# Fitting a nanobody to the helices and strands of a DUF4864 protein

The surface this nanobody covers on its target, a DUF4864 domain-containing protein from Cyanobacteriota, runs from a helical patch across several strands and out to the adjoining loops. The helices mix polar and nonpolar side chains, while the strands offer a good deal of valine, leucine and isoleucine.

Target sequence: MEINDSDTIAIRAVIESQLAAFQKDDAQTAFTFASPGIQAQFPTPESFMRMVMLNYPAVYRPRSVVFEKITTIQDNITQPVLLLSPHGVPLRALYFMEQQLDDIWRINGCILVSVEAEII

Starting nanobody: EVQLLESGGGLVQPGGSLRLSCAASGFTIDEYNMYWVRQAPGKGPEWVSTIIPFNNRGYYADSVKGRFTISRDNSKNTLYLQMNSLRAEDTAVYYCAKPTEDEYDGVTLYRGQGTLVTVSS

Modelled complex:
Amino acid sequence: MEINDSDTIAIRAVIESQLAAFQKDDAQTAFTFASPGIQAQFPTPESFMRMVMLNYPAVYRPRSVVFEKITTIQDNITQPVLLLSPHGVPLRALYFMEQQLDDIWRINGCILVSVEAEII
Amino acid sequence: EVQLLESGGGLVQPGGSLRLSCAASGFTIDEYNMYWVRQAPGKGPEWVSTIIPFNNRGYYADSVKGRFTISRDNSKNTLYLQMNSLRAEDTAVYYCAKPTEDEYDGVTLYRGQGTLVTVSS
Repeated sequence: MEINDSDTIAIRAVIESQLAAFQKDDAQTAFTFASPGIQAQFPTPESFMRMVMLNYPAVYRPRSVVFEKITTIQDNITQPVLLLSPHGVPLRALYFMEQQLDDIWRINGCILVSVEAEII
Repeated sequence: EVQLLESGGGLVQPGGSLRLSCAASGFTIDEYNMYWVRQAPGKGPEWVSTIIPFNNRGYYADSVKGRFTISRDNSKNTLYLQMNSLRAEDTAVYYCAKPTEDEYDGVTLYRGQGTLVTVSS
């Protein structure tokens, strides 16, 4: 685990900035926080936003957001974030983070898991 | 109409292998996080694996990591689970699943009928 306090602050800022961009429906800005590998998978920021709306509605419109301790999952530096969905359902987003050559952090993936149960 | 049809289950000895398939219709699997979940007799559902659209990368429960591989073939609209080094505790009905659009949360999954995997001597 190679994460210091500065990295923790930077990772949180990236995720908070992307969440804010979703709140504004600012696909262009939200897309800039994704890793180059993700950006290559989507021809436009709007196609990326569609994917987020289809698969991550609690990320798109969370009622509350609580950052948990950074961990490592399958060799991915992972920021768990506890979310409350628009309908009041608690779940955990596992953000897989990638540090760029210039030390800037980008989101390289995300999975949603249920807080109270496995995925159902 | 959305349908998920799992197949490839059966009886296998410990240490054996099976490949499960999930034929999807009514939607394109390359747009969705796709899941494998399983339910052992008398137990609640257990997440097994997820593949996401971004990077086509699989993520796994600790209980199956290193033994199971999730993949998809977008040209066939089909999701796969390669299961190796099977153990008795892998005995379960296996379901493929996708997020439901009607639930709005992304945590409620639409799943197929399932395919039974039995690992026994």

All structures and outcomes here are computed predictions, and none comes from an experiment. Residues are numbered sequentially along each chain, not by an antibody scheme. Every edit is in the binder, and each candidate is built on and compared with the reference, the best design so far.

## Asn55Thr

Binder Asn55, in CDR2, hydrogen-bonds to the backbone of target Asn108. With threonine there, the candidate is a poorer predicted binder, and the start remains the reference. No reliable pose emerges. Threonine is shorter and branched, so it may miss that backbone or alter the turn of the loop.

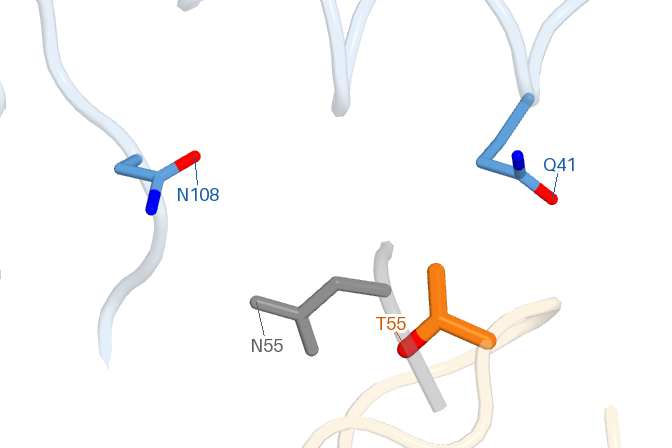
Asn55Thr, with the old side chain in gray, the new one in orange, and target Gln41 and Asn108 in blue. Dashes in these pictures mark polar contacts in a single prediction; the text goes by what most predictions agree on, which may be fewer bonds.

## Val107Leu

This edit lengthens CDR3's Val107, which rests against target Leu91. The modelled interface improves greatly, and the candidate becomes the reference. Leu107 reaches target Leu112 and Val113, while binder Asp105 takes over the contact with target Leu91. The extra reach probably lets the loop cover more of the hydrophobic strand surface.

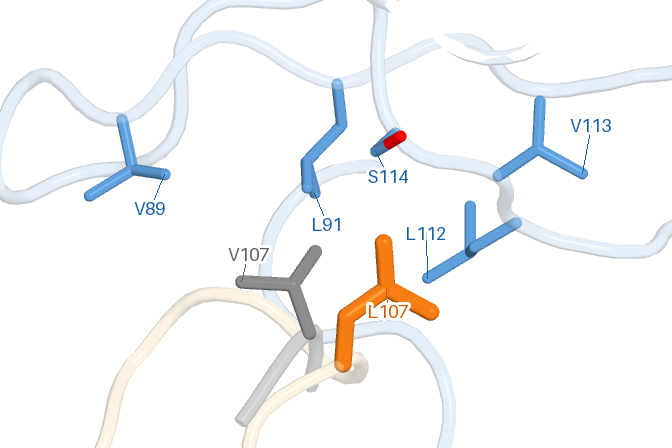
Val107Leu among target Val89, Leu91, Leu112, Val113 and Ser114.

## Ile29Phe

Ile29, in CDR1, has no consistent contact with the target. With phenylalanine in its place, the candidate scores far below the reference and is set aside. The ring finds no target partner either, but CDR2 changes: binder Pro53 leaves target Met51, and binder Phe54 trades target Phe48 and Tyr56 for Gln41. The effect looks indirect, perhaps passed along through packing between the loops.

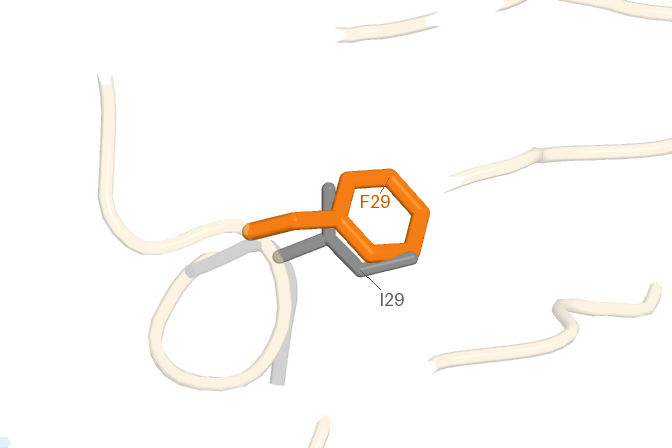
Ile29Phe, with no target residue near enough to draw.

## Phe54Tyr, Asn55Ser and Pro99Leu

CDR2's Phe54 sits among target Ile38, Phe48, Met51, Tyr56, Ile107, Gly109 and Cys110, and its neighbour Asn55 bonds to the target's Asn108 backbone. CDR3's Pro99 grazes target Leu54 and Asn55. Editing all three gives a much poorer predicted binder, so the reference stands. Without a trustworthy pose, the loss cannot be traced to any one edit.

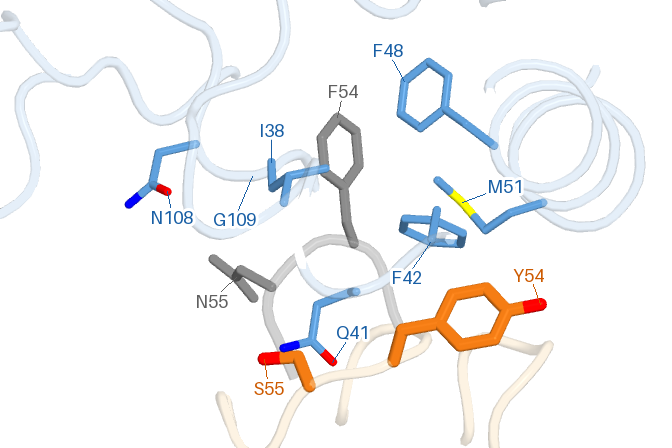
Phe54Tyr and Asn55Ser laid onto the reference pose, near target Ile38, Phe48, Met51 and Asn108.

## Asp30Gly, Pro53Ala and Phe54Tyr

Asp30 in CDR1 has no regular target partner. In CDR2, Pro53 leans on target Met51, and Phe54 occupies the largely nonpolar site around target Ile38 and Met51. The candidate scores above the reference, and all three edits carry forward.

The binder shifts, setting Tyr54 against target Ile38, Gln41, Phe42 and Met51, while Gly30 and Ala53 make no lasting contact. Binder Trp47 gains target Val113, Pro99 settles on target Asn55, and Glu101 forms a backbone hydrogen bond to target His87. Hydrogen bonds to target Asn108 and Gln74 are lost, so neither appears indispensable. Tyrosine may suit the more polar surroundings of Gln41, though this comparison cannot separate the edits.

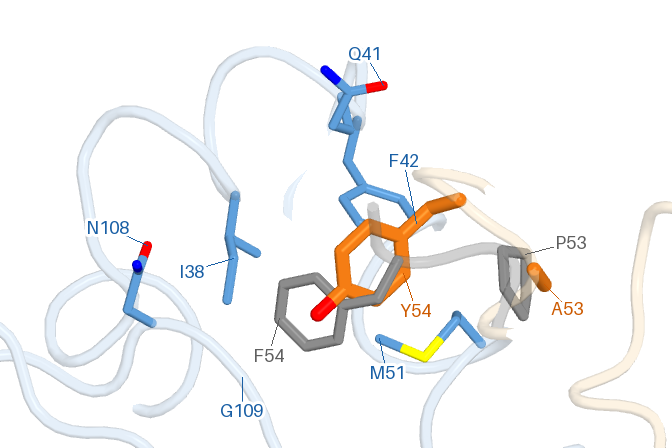
Phe54Tyr and Pro53Ala, with the old binder laid onto the new pose, near target Ile38, Gln41, Phe42 and Met51.

## Tyr32Met, Gly58Thr and Pro99Tyr

Each CDR receives an edit: Tyr32 lies on target Leu54, Gly58 brushes target Gln74, and Pro99 meets target Asn55. The modelled interface deteriorates, and the edits are dropped. Met32 keeps its partner, Thr58 makes a backbone hydrogen bond to target Gln74, and Tyr99 contacts target Leu91 and Leu112, bonding to the latter's backbone. However, the pose moves, and contacts with target His87, Val113 and Ile120 are lost, which may outweigh the gains.

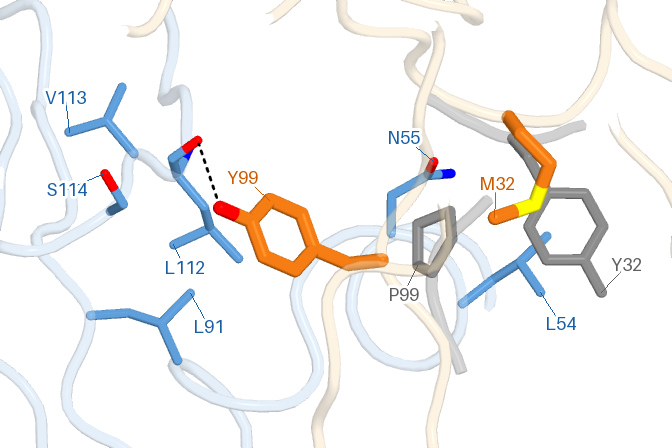
Pro99Tyr and Tyr32Met with target Leu54, Asn55, Leu91 and Leu112.

## Asn33Ala, Ile52Tyr and Gly58Ser

CDR1's Asn33 hydrogen-bonds to target Tyr56 and, through its backbone, to target Asn55. In CDR2, Ile52 touches target Ile111 and Gly58 skims target Gln74. This candidate is a far poorer predicted binder and is not kept. Its placement on the target is uncertain. Removing the amide could cost a polar anchor, and tyrosine could crowd the strand, but neither effect is isolated.

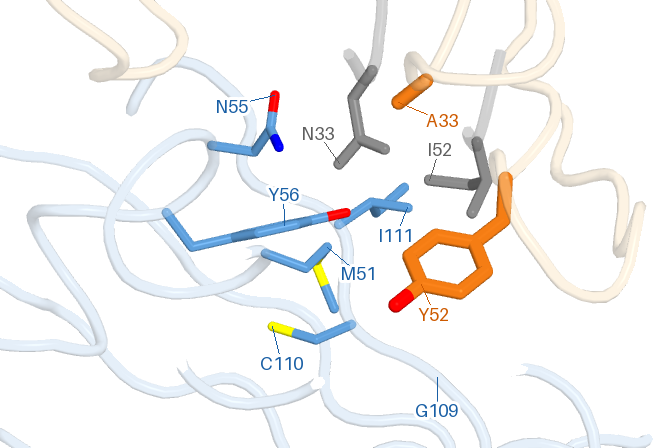
Ile52Tyr and Asn33Ala near target Asn55, Tyr56 and Ile111.

## Pro99Glu, Gly106Tyr and Thr108Ser

Within CDR3, Pro99 contacts target Asn55, Gly106 lightly touches target Val89, Pro90 and Leu91, and Thr108 rests on target Val89. The candidate scores far below the reference, which stays. No dependable pose is available to explain why, although replacing both a rigid proline and a flexible glycine could reshape the loop.

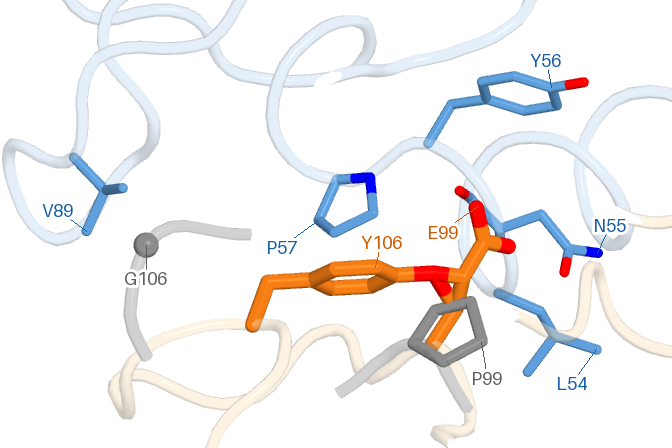
Pro99Glu and Gly106Tyr laid onto the reference pose, near target Asn55, Pro57 and Val89.

## Tyr104Gly

This edit strips the ring from CDR3's Tyr104, which holds no persistent target contact in the reference. The result is a poorer predicted binder, so tyrosine is retained. Gly104 only grazes target Pro57 and His87. The pose shifts, and although binder Arg57 gains a bond to the target's Asn108 backbone, Tyr54 loses target Ile38 and Gln41. Glycine may loosen CDR3 enough to change how the whole binder sits.

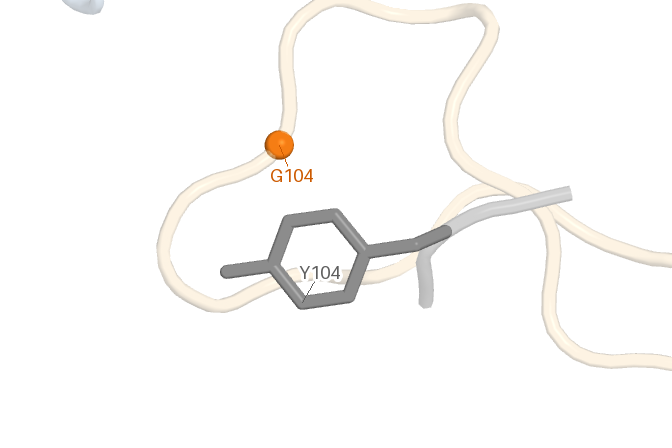
Tyr104Gly, with the old binder laid onto the new pose and no target residue close enough to show.

## Glu31His, Tyr54Ser and Leu107Ala

The backbone of CDR1's Glu31 bonds to target Asn55, Tyr54 covers the helical patch, and Leu107 now contacts target Leu91, Val113 and Ser114. With these edits the modelled interface deteriorates, leaving the reference in place. In the altered pose His31 preserves the backbone bond, but Ser54 keeps only target Ile38 and Phe42, and Ala107 scarcely reaches target Val89. Reduced packing by the two smaller side chains is a plausible cause.

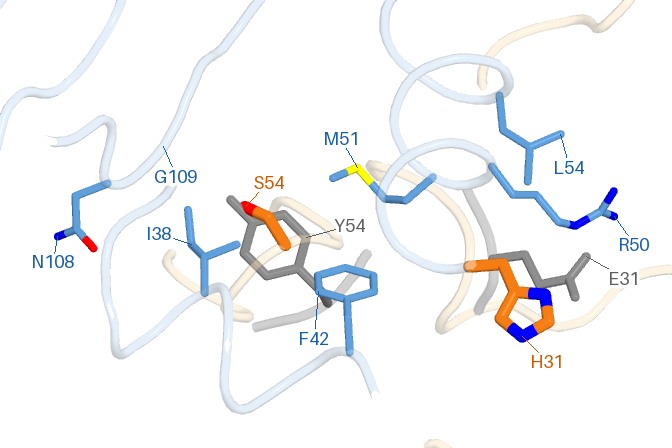
Tyr54Ser and Glu31His with target Ile38, Phe42, Arg50 and Leu54.

## Tyr54Phe, Asn56Asp and Leu107Val

Tyr54, on the helical patch, and Leu107, on the strands, return to their starting identities, while CDR2's Asn56, with no stable target contact, becomes acidic. The candidate scores far below the reference and is discarded. The binder moves, leaving Phe54 on just target Phe42 and Met51, Val107 on target Leu91 and Leu112, and Asp56 unengaged. Both reversions may contribute, and an effect of the charge cannot be excluded.

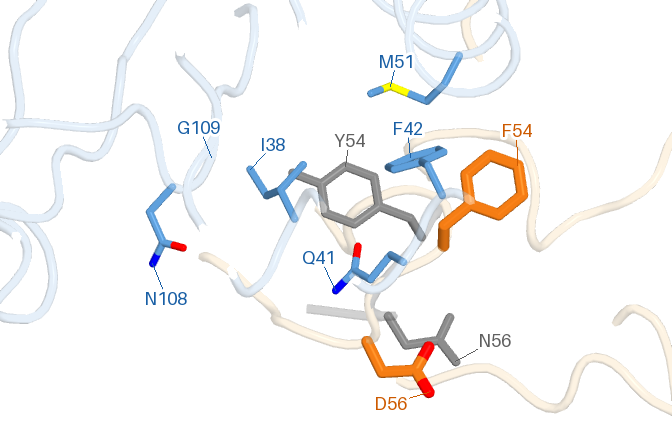
Tyr54Phe and Asn56Asp near target Ile38, Gln41, Phe42 and Met51.

## Glu31Asp, Tyr54Phe and Thr100Ser

These edits conservatively change Glu31, whose backbone bonds to target Asn55, Tyr54 on the helical patch, and CDR3's Thr100, which lacks a regular partner. The modelled interface deteriorates sharply, and none is kept. Asp31 retains the bond and Ser100 remains unengaged, but Phe54 lacks the contact with target Gln41, and the shifted binder loses its bond to target His87. Suspicion falls on Tyr54Phe, shared with the previous candidate.

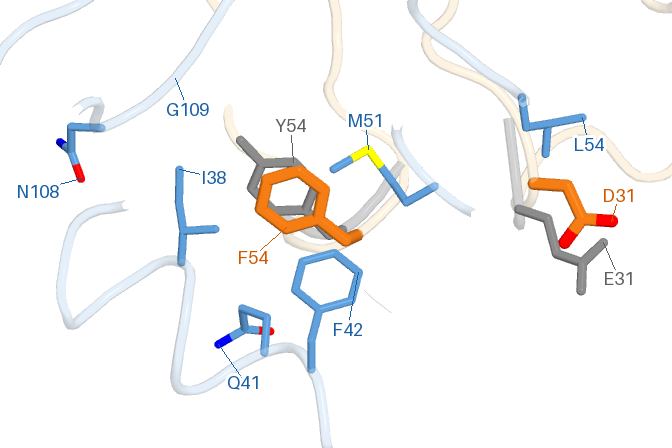
Tyr54Phe and Glu31Asp with target Gln41, Phe42, Met51 and Leu54.

## Tyr54Phe

Here the only change is removal of the hydroxyl from Tyr54, which touches target Ile38, Gln41, Phe42 and Met51. The candidate is a far poorer predicted binder, and the reference keeps its tyrosine. Phe54 holds only Phe42 and Met51, the pose shifts, and binder Glu101 again loses target His87. This isolates the hydroxyl's value in this background. No hydrogen bond is seen for it, so it may act by positioning the ring at the patch's polar edge.

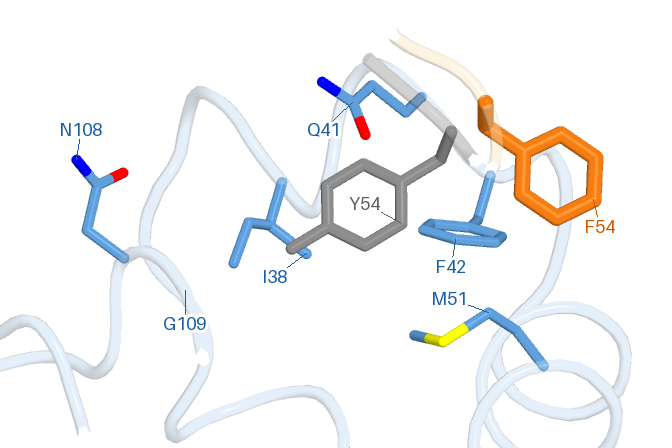
Tyr54Phe beside target Ile38, Gln41, Phe42 and Met51.

## Tyr35Trp, Pro99Ile and Leu107Gln

CDR1's Tyr35 just reaches target Leu112, Pro99 meets target Asn55, and Leu107 lies against target Leu91, Val113 and Ser114. The candidate scores below the reference and goes no further. In a shifted pose, Trp35 presses on target Leu112 and bonds to its backbone, and Ile99 finds target Pro57, but Gln107 has no lasting contact. A polar amide probably suits these hydrophobic strands less well than leucine, though the other edits may share responsibility.

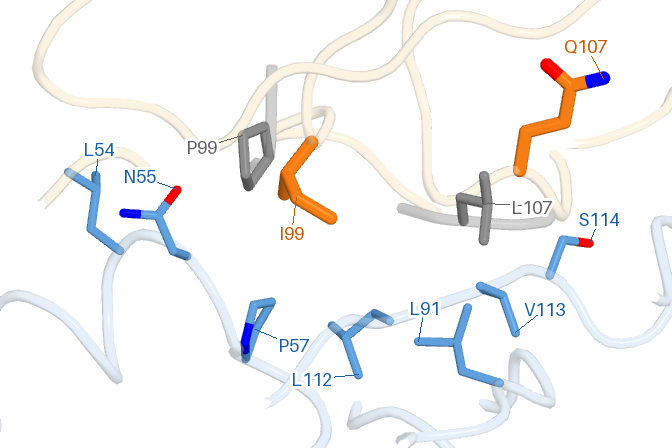
Pro99Ile and Leu107Gln with target Asn55, Pro57, Leu91 and Val113.

## Ile29Phe, Tyr32Phe and Thr108Leu

In CDR1, Ile29 has no consistent target contact and Tyr32 lies on target Leu54. In CDR3, Thr108 touches target Val89. The modelled interface improves, making this candidate the reference.

Phe29 stays off the target, Phe32 keeps target Leu54, and binder Glu31 joins it there. Leu108 contacts target Leu91, while Leu107 gives up target Val113 and Ser114. Better nonpolar packing is a likely reason, but no single edit can be credited. Ile29Phe was harmful alone in an earlier background, and here it could be helpful, tolerated or merely outweighed.

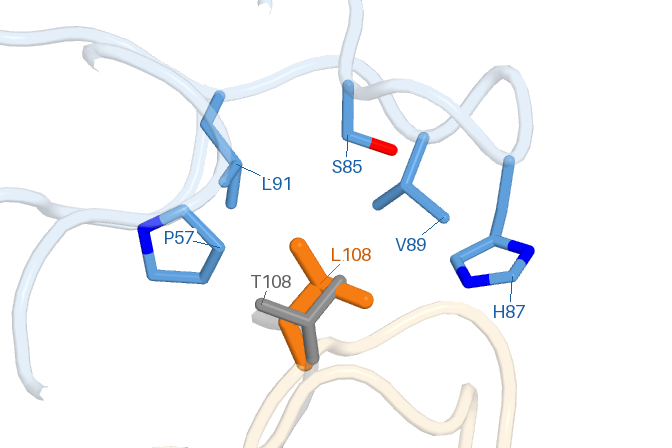
Thr108Leu near target Pro57, Ser85, His87, Val89 and Leu91.

## What this target wants from a binder

That last candidate is the best overall and a far better predicted binder than the start. It carries Ile29Phe, Asp30Gly, Tyr32Phe, Pro53Ala, Phe54Tyr, Val107Leu and Thr108Leu, and its interface is modelled with confidence.

Final nanobody: EVQLLESGGGLVQPGGSLRLSCAASGFTFGEFNMYWVRQAPGKGPEWVSTIIAYNNRGYYADSVKGRFTISRDNSKNTLYLQMNSLRAEDTAVYYCAKPTEDEYDGLLLYRGQGTLVTVSS

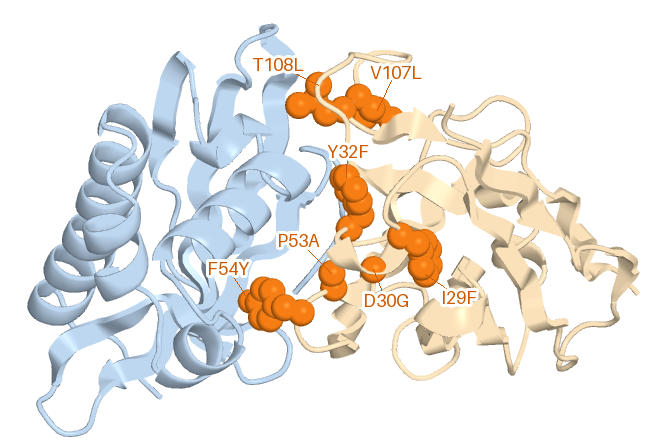
The whole final complex, with the target in pale blue, the binder in pale orange, and side chains that differ from the start as orange spheres.

On the helical side, the predictions favor tyrosine at binder position 54, against target Ile38, Gln41, Phe42 and Met51. The favored design also has an aromatic ring at 32 on target Leu54, a salt bridge from Glu31 to target Arg50, and hydrogen bonds from Asn33 to target Asn55 and Tyr56.

Over the strands they favor hydrophobic side chains. Binder Trp47, Ile52 and Tyr59 gather around target Ile111, and Leu108 covers target Leu91. Leucine is preferred to valine at 107, although its direct contacts fade in the final model. Polar framework groups complete the interface, with Asp62 along target Glu118 to Ile120, and Lys65 and the Tyr60 backbone at target Gln74.

The predictions argue against removing the Tyr54 hydroxyl, or placing threonine at binder position 55 or glycine at 104. Replacing Pro99 and putting small or polar residues at 107 also fare poorly, though these are seen only alongside other edits. An edit that adds a local contact can still lose ground when it shifts the rest of the binder.